Target, a helix-turn-helix protein from Eubacteriales (possibly a single domain of it): MEPMYLSIQQKETGRQIKRLLSEHGYTVKDVQTVMGFENPQAVYKWISGKSLPSLDNFIILSRLLHTSIEDILVIDGDIVRLWYILFRKLN

Starting nanobody: QVQLQESGGGLVQPGGSLRLSCAASGSTSSIDVMGWYRQVPGKERELVATIDSDGDTNFADSARGRFTISRGNAKNTVYLQMNNLKPEDTAVYYCWSLGADDSDDETWGQGTQVTVSS

Predicted structure:
Amino acid sequence: MEPMYLSIQQKETGRQIKRLLSEHGYTVKDVQTVMGFENPQAVYKWISGKSLPSLDNFIILSRLLHTSIEDILVIDGDIVRLWYILFRKLN
Amino acid sequence: QVQLQESGGGLVQPGGSLRLSCAASGSTSSIDVMGWYRQVPGKERELVATIDSDGDTNFADSARGRFTISRGNAKNTVYLQMNNLKPEDTAVYYCWSLGADDSDDETWGQGTQVTVSS
């Protein structure tokens, strides 16, 4: 079995969050409010790619955006290679 | 790195207006969002307003309808127009920026005092 080289693309995930928010008509203020944050800095840091939401934050985002956490994430890696490895292991 | 320089603070009567300016210098091409926070002694800094590179704004409820925020043509300067000022607007106002550069997280100015005298 070989290692899988999958990683979350933090900057691209931030851009995806912004895109999804815009598509749904939500503002940074709306996200700040739903998360219970006093200030919007964390949300801006997600969008600019300086940090990722916590897993709990991703759950809330998925509900707000009516999509899965994986659809919010941008993943760099070889998903086809992962399927190939798993398929061969089962056979 | 980014450095921020505020100006335009001062003493004003209730109902008056002030215009704050913040000039960014250094590696400014990567700035994603700029804005203003304020702090009353003994309290935490609170948002006043932000503006991102697309021109989208975010205002604290206390500032909506009284304050406007804009960016200069080169995106290196942010302005806060404060109208109908109230004594509770008295605070130190800090310019804030967040860059897209992984080595820079956020930058704060030194602060400018705004005092609304009763």

The target site is rich in lysine. Its helices contribute K11, K18, V28, K29, Q32, P40, Q41, Y44, K45 and S48, and its loops add N39 and K50. The nanobody meets it with all three CDR loops and part of the framework. Numbering runs sequentially along each chain and follows no antibody scheme.

All structures and binding outcomes here are computer predictions, not measurements. Each variant is made from and compared with the template, the best design up to that point.

## Variant 1: V33Q and T50I

Do V33Q and T50I compromise predicted binding? The binder's V33 (CDR1) and T50 (CDR2) both rest against target Y44, and T50 also hydrogen-bonds to it.

Result: Yes, predicted binding is weaker, and the template stays. The variant cannot be placed reliably. Two larger side chains may crowd the tyrosine, but neither can be blamed alone.

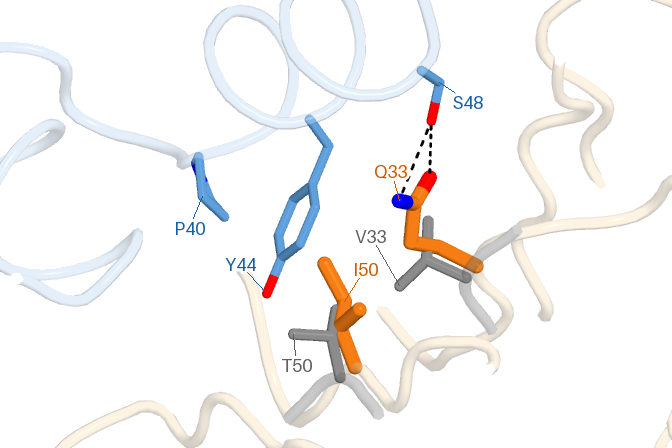
V33Q and T50I near P40, Y44 and S48, with old side chains gray, new ones orange and target residues blue. In every panel, a dashed line is a polar contact in that particular model; a bond that most other predictions lack is treated as absent in the text.

## Variant 2: L98D

Does L98D do anything to predicted binding? L98, in CDR3, nestles against target Y44, K45 and S48.

Result: Yes, it weakens it greatly and is dropped. No dependable pose emerges. Despite the lysines nearby, this spot probably needs a nonpolar group against the tyrosine ring and the hydrocarbon part of K45.

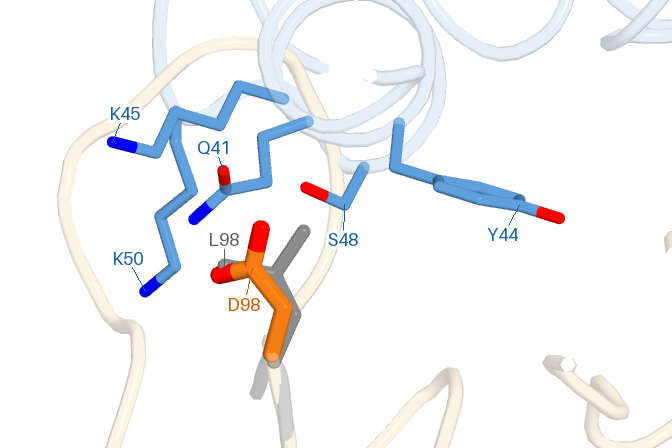
L98D, laid onto the template's pose, with target Y44, K45 and S48.

## Variant 3: D32T

How does D32T fare? D32, in CDR1, only grazes target S48.

Result: Predicted binding improves, and D32T enters the template. T32 sits against S48. Elsewhere, binder Y37 gains a hydrogen bond to target Q41 and binder D56 a salt bridge to K18, though binder R64 comes near the like-charged K29. The benefit may come from this wider settling rather than from threonine's own contact.

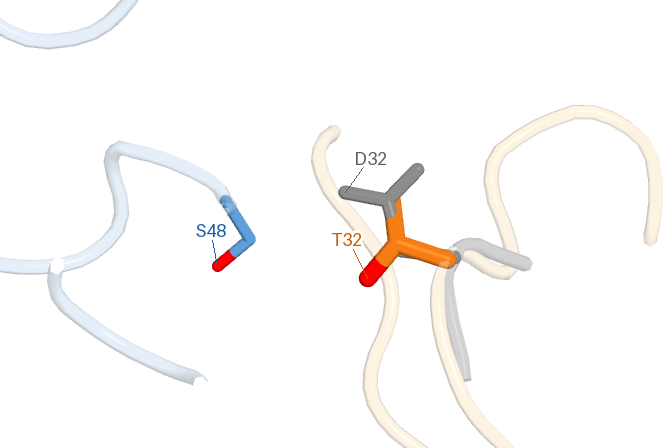
D32T beside target S48.

## Variant 4: E106D

Could E106D weaken the interaction? E106, in CDR3, forms a salt bridge with target K45.

Result: Unlikely; predicted binding stays similar, and the template is kept. The shorter D106 just brushes Q41 and K45, while its neighbor D105 takes up the salt bridge. Binder L98 gains contact with K50, and T32 leaves S48. Keeping both acids near K45 may cushion the change.

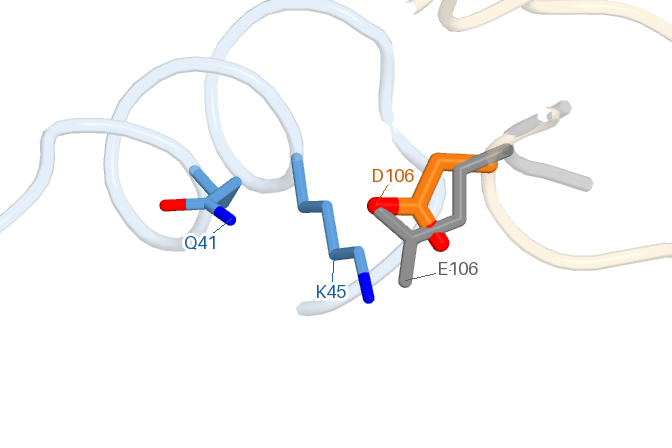
E106D with target Q41 and K45.

## Variant 5: L98I and D105K

Do L98I and D105K make a better or a worse binder? In CDR3, L98 lies against target Y44 and K45, while D105 has only a glancing contact with K50.

Result: A far worse one by prediction, so the pair is discarded. Its pose is uncertain. A new positive charge facing target lysines is a plausible cause, although this variant cannot separate the substitutions.

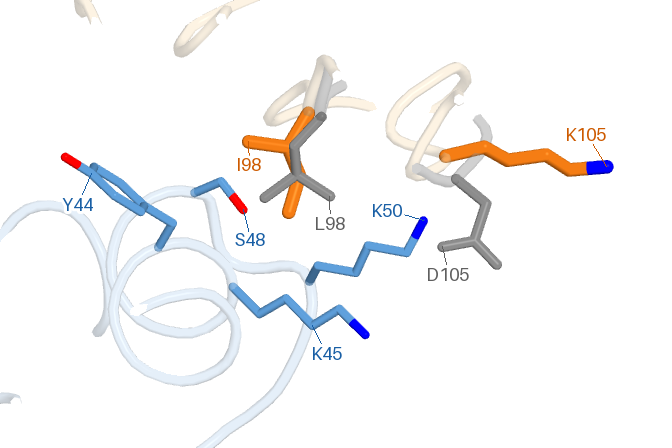
L98I and D105K with target Y44, K45 and K50.

## Variant 6: W96M

Does W96M compromise predicted binding? W96, at the base of CDR3, lies against target Q41 and Y44.

Result: Yes, severely, and tryptophan stays. No trustworthy pose is found. A slim, flexible methionine probably cannot replace the broad, rigid surface of the indole ring.

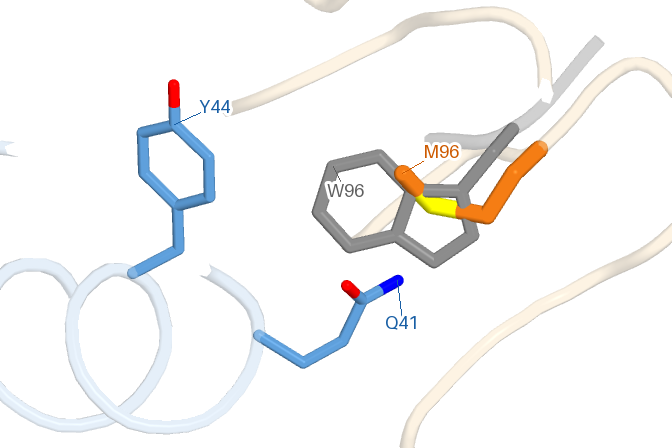
W96M with target Q41 and Y44.

## Variant 7: A100Y and E106N

Do A100Y and E106N affect predicted binding at all? In CDR3, the backbone of A100 hydrogen-bonds to target K11, and E106 pairs with K45.

Result: Yes, they weaken it sharply, and neither is kept. Y100 leans on K11, S48 and G49, while N106 hardly reaches Q41. The binder also loses the contacts of Y37 with target N39, D61 with K29 and D104 with K50. Added bulk, lost charge or both may shift the binder.

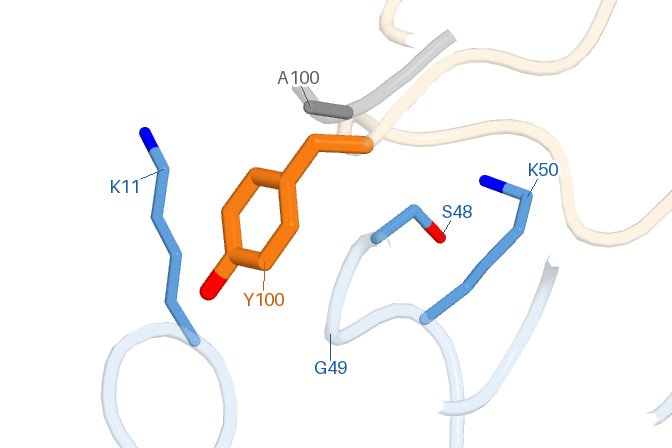
A100Y with target K11, S48 and G49.

## Variant 8: D54I and L98M

What is the outcome of D54I with L98M? D54, in CDR2, forms a salt bridge with target K18, and L98 contacts Y44 and K45.

Result: Predicted binding is impaired, so the template stands. I54 makes no lasting contact. M98 covers Y44, K45 and S48, while binder T32 loses S48. The missing salt bridge could explain the decline, but methionine may share the blame.

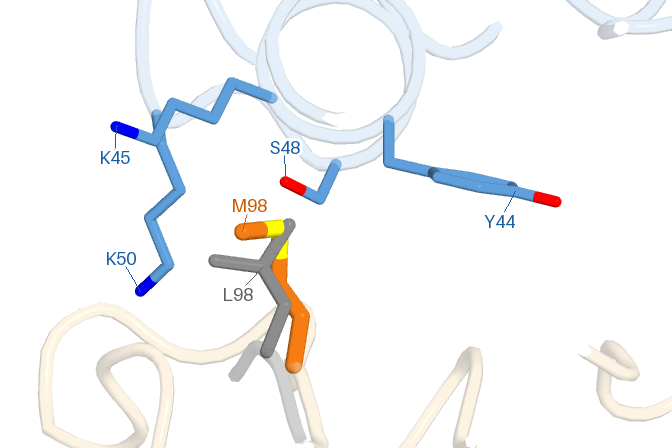
L98M with target Y44, K45 and S48.

## Variant 9: T50A

Could T50A weaken the interaction? T50 both touches target Y44 and hydrogen-bonds to it.

Result: Unlikely; it is predicted to strengthen it, and T50A joins D32T in the template. A50 still touches Y44, without the hydrogen bond. A smaller side chain may let the ring settle more comfortably, which would also fit the setback with isoleucine in variant 1.

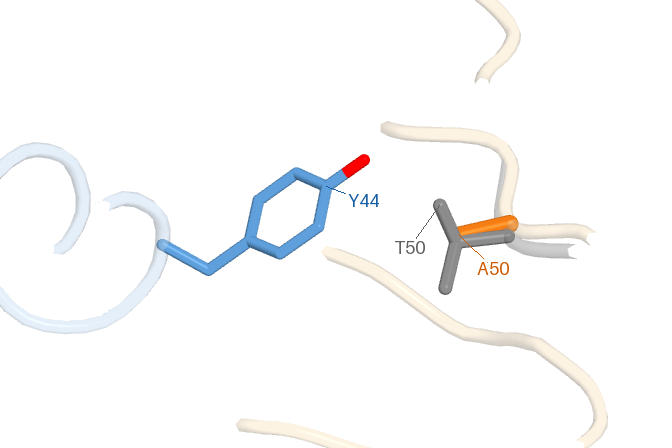
T50A beside target Y44.

## Variant 10: V33A

Does V33A give a better or a worse binder? V33 is another of the binder's contacts with target Y44.

Result: A worse predicted binder, so valine stays. A33 still reaches Y44, and binder D105 and E106 even gain contacts with K45. The contacts alone do not explain the loss, though alanine presumably covers less of the ring.

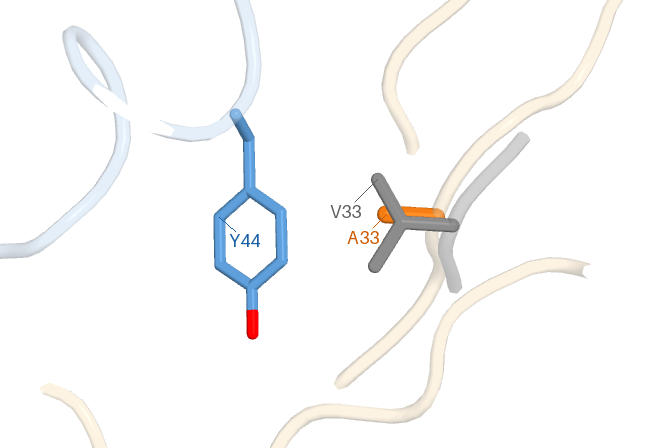
V33A beside target Y44.

## Variant 11: N58D

Does N58D compromise predicted binding? In the template, N58 of CDR2 hydrogen-bonds to target Y44.

Result: Yes, badly, and it is set aside. D58 bonds to the backbone of target K29 instead. Asparagine's amide can donate a hydrogen bond and is uncharged, so a carboxylate may be a poor substitute beside Y44.

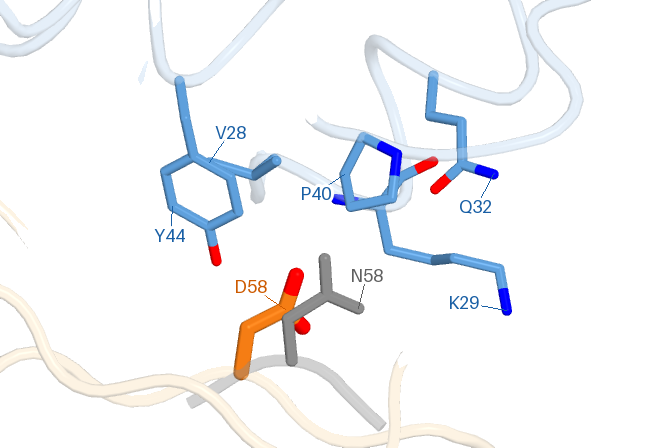
N58D with target K29 and Y44.

## Variant 12: L98A

Does L98A change predicted binding? L98 fills the space by target Y44, K45 and S48.

Result: Yes, it weakens it greatly, and leucine is retained. The binder has no convincing placement. Alanine is nonpolar but probably too small to fill this space.

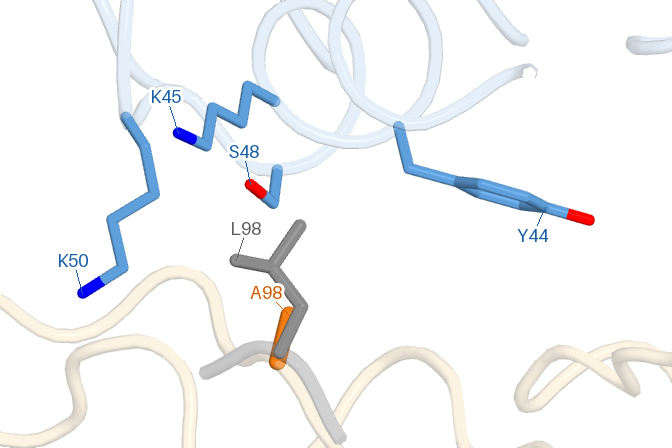
L98A with target Y44, K45 and S48.

## Variant 13: A100Q

How does A100Q turn out? A100 holds target K11 through a backbone hydrogen bond.

Result: Predicted binding is essentially unchanged, and the template keeps alanine. Q100 bonds to the backbone of target S48 instead, and binder T32 gains a hydrogen bond to that serine. One polar contact seems to be traded for others without net benefit.

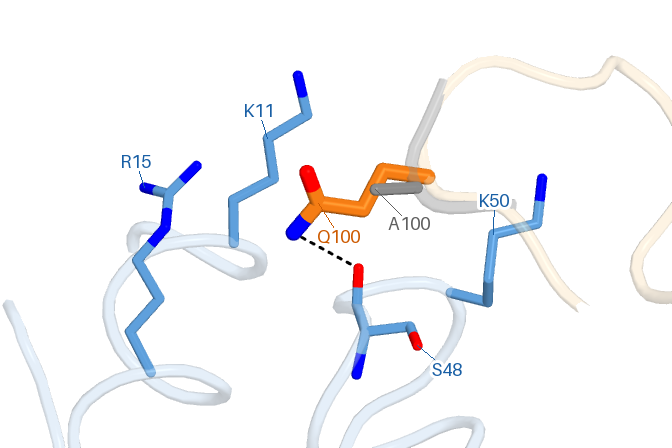
A100Q with target K11 and S48.

## Variant 14: L98Y

Could L98Y weaken the interaction? Leucine here contacts target Y44, K45 and S48.

Result: Yes, a large weakening is predicted, and it is not adopted. Y98 lies against Y44 and K45 and hydrogen-bonds to S48. However, binder N58 loses its bond to Y44 and moves against K29, T32 leaves S48, and D104 loses its backbone bond to K50. The larger ring seems to fit at its neighbors' expense.

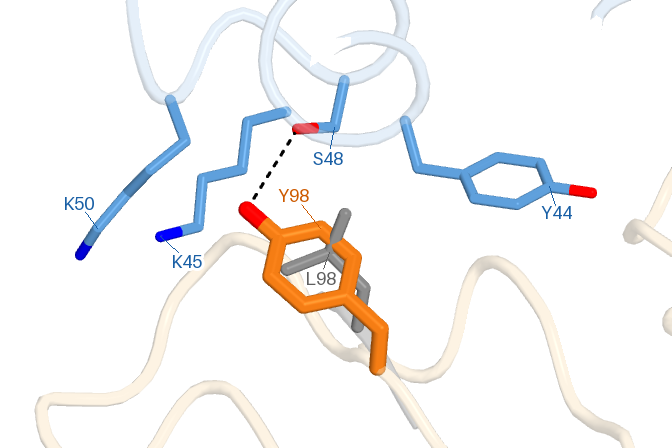
L98Y with target Y44, K45 and S48.

## Variant 15: T32D and G99P

Do T32D and G99P make a better or a worse binder? T32 rests on target S48, while G99, in CDR3, only skims S48 and K50.

Result: A better predicted binder, and both enter the template, undoing D32T. The restored D32 touches S48 and now hydrogen-bonds to it. The backbone of P99 bonds to K50, and binder E106 settles against K45. Proline may stiffen CDR3 in a useful shape, but neither substitution is tested alone on this template.

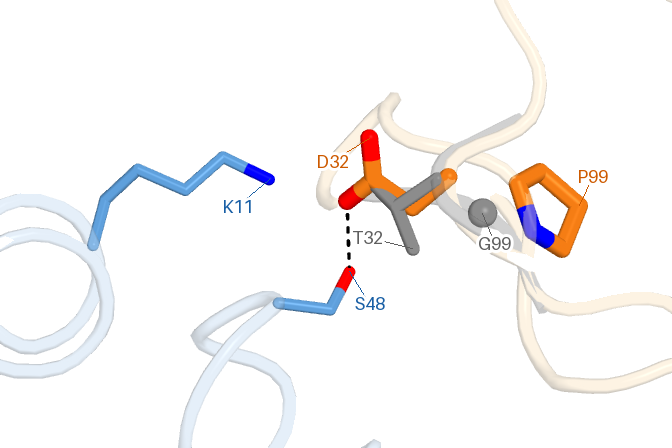
T32D and G99P with target K11 and S48.

## Variant 16: N58D

Does N58D compromise predicted binding on the updated template? N58 still hydrogen-bonds to target Y44.

Result: Yes, again severely, and asparagine stays. This time the pose cannot be established. The repeat suggests that the neutral amide matters, and that an acid does not automatically suit a lysine-rich target.

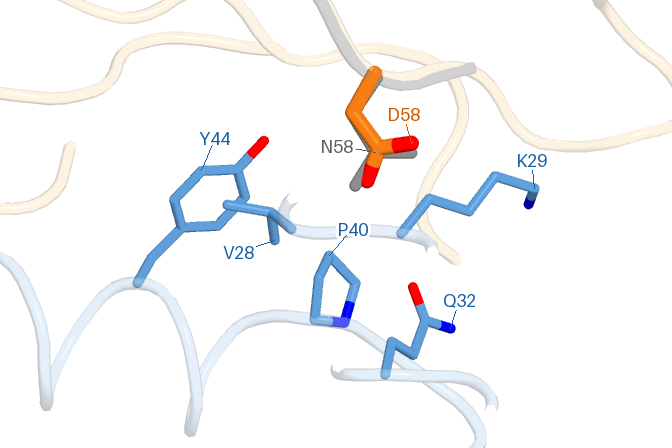
N58D, laid onto the template's pose, with target K29 and Y44.

## Variant 17: E106Y

Does E106Y do anything to predicted binding? E106 lies along target K45 and forms a salt bridge with it.

Result: Yes, it weakens it greatly and is rejected. Y106 contacts Q41 and K45 and bonds to the Q41 backbone. Binder D105 picks up a salt bridge to K45, but binder R45 loses its backbone bond to N39, and A100 and D102 both lose K11. A bulky, neutral ring probably displaces the binder in a way that aspartate does not.

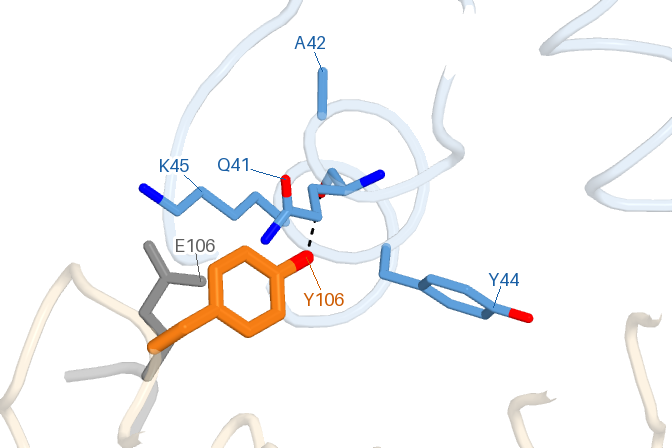
E106Y with target Q41 and K45.

## Variant 18: L98I

What is the outcome of L98I alone? L98 now touches target Y44, K45, S48 and K50.

Result: Predicted binding is about the same, and the template keeps leucine. I98 holds Y44, K45 and K50, though not S48. Matching size and nonpolar character appear to suffice. This points toward D105K as the problem in variant 5, although the template has changed since.

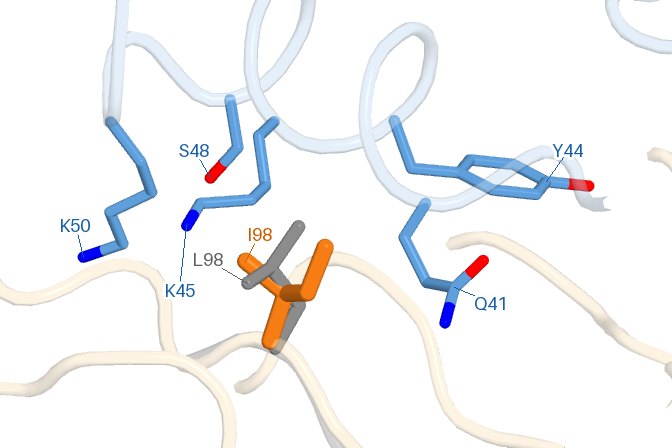
L98I with target Y44, K45, S48 and K50.

## Variant 19: D52G and L98N

Could D52G and L98N weaken the interaction? D52, in CDR2, forms a salt bridge with target K18, and L98 sits among Y44, K45, S48 and K50.

Result: Yes, predicted binding is far weaker, and neither is carried forward. No reliable pose is obtained. The pair removes a charged partner for K18 and makes a nonpolar contact polar, and either could be responsible.

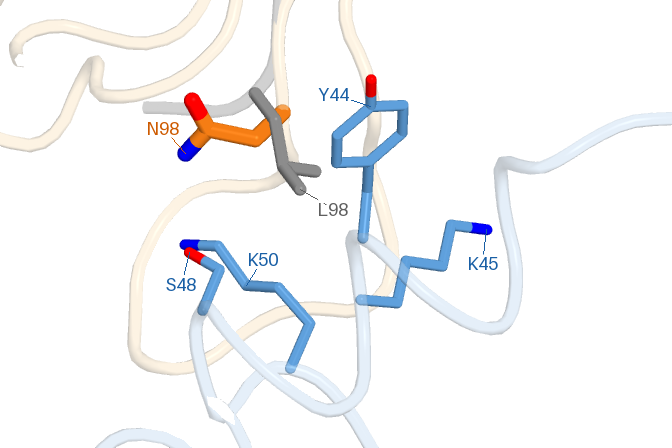
L98N, laid onto the template's pose, with target Y44, K45, S48 and K50.

## What the target wants

The best design overall is variant 15: QVQLQESGGGLVQPGGSLRLSCAASGSTSSIDVMGWYRQVPGKERELVAAIDSDGDTNFADSARGRFTISRGNAKNTVYLQMNNLKPEDTAVYYCWSLPADDSDDETWGQGTQVTVSS

It differs from the start only by T50A and G99P, yet is predicted to bind far better, with a confidently modelled interface.

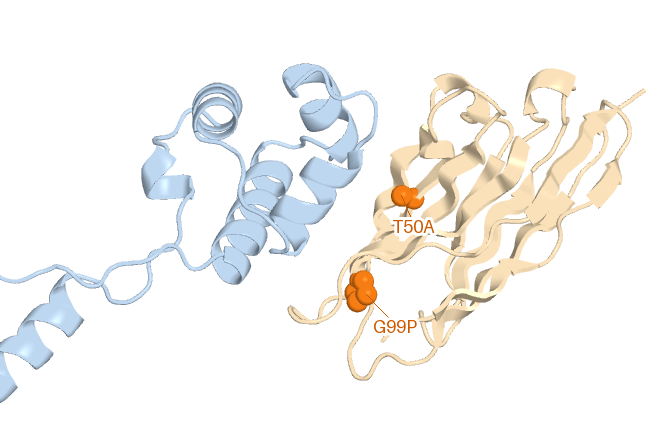
The final complex, with the target pale blue, the binder pale orange and the side chains that differ from the start as orange spheres.

The predictions favor a closely fitted surround for target Y44. On the binder, that means a broad aromatic at 96, valine at 33, a small alanine at 50, a neutral asparagine at 58, and leucine or isoleucine at 98.

Around this core, they favor acids facing the target's lysines: D52 and D56 at K18, D61 at K29, D102 at K11, and E106 at K45, where aspartate is also tolerated. Proline at 99, paired with aspartate at 32, suits a CDR3 whose backbone bonds to K50 and K11. Framework residues Y37, R45 and L47 hold the target's N39 to Q41 stretch, though they are never varied.

The predictions argue against tiny, charged or aromatic residues at 98, shrinking 33 or 96, an acid at 58 and a bulky neutral residue at 106. Removing the acids at 52 or 54, or putting lysine at 105, also looks risky, though these are seen only in paired substitutions. A new contact is no guarantee of better predicted binding, especially when it costs existing ones elsewhere.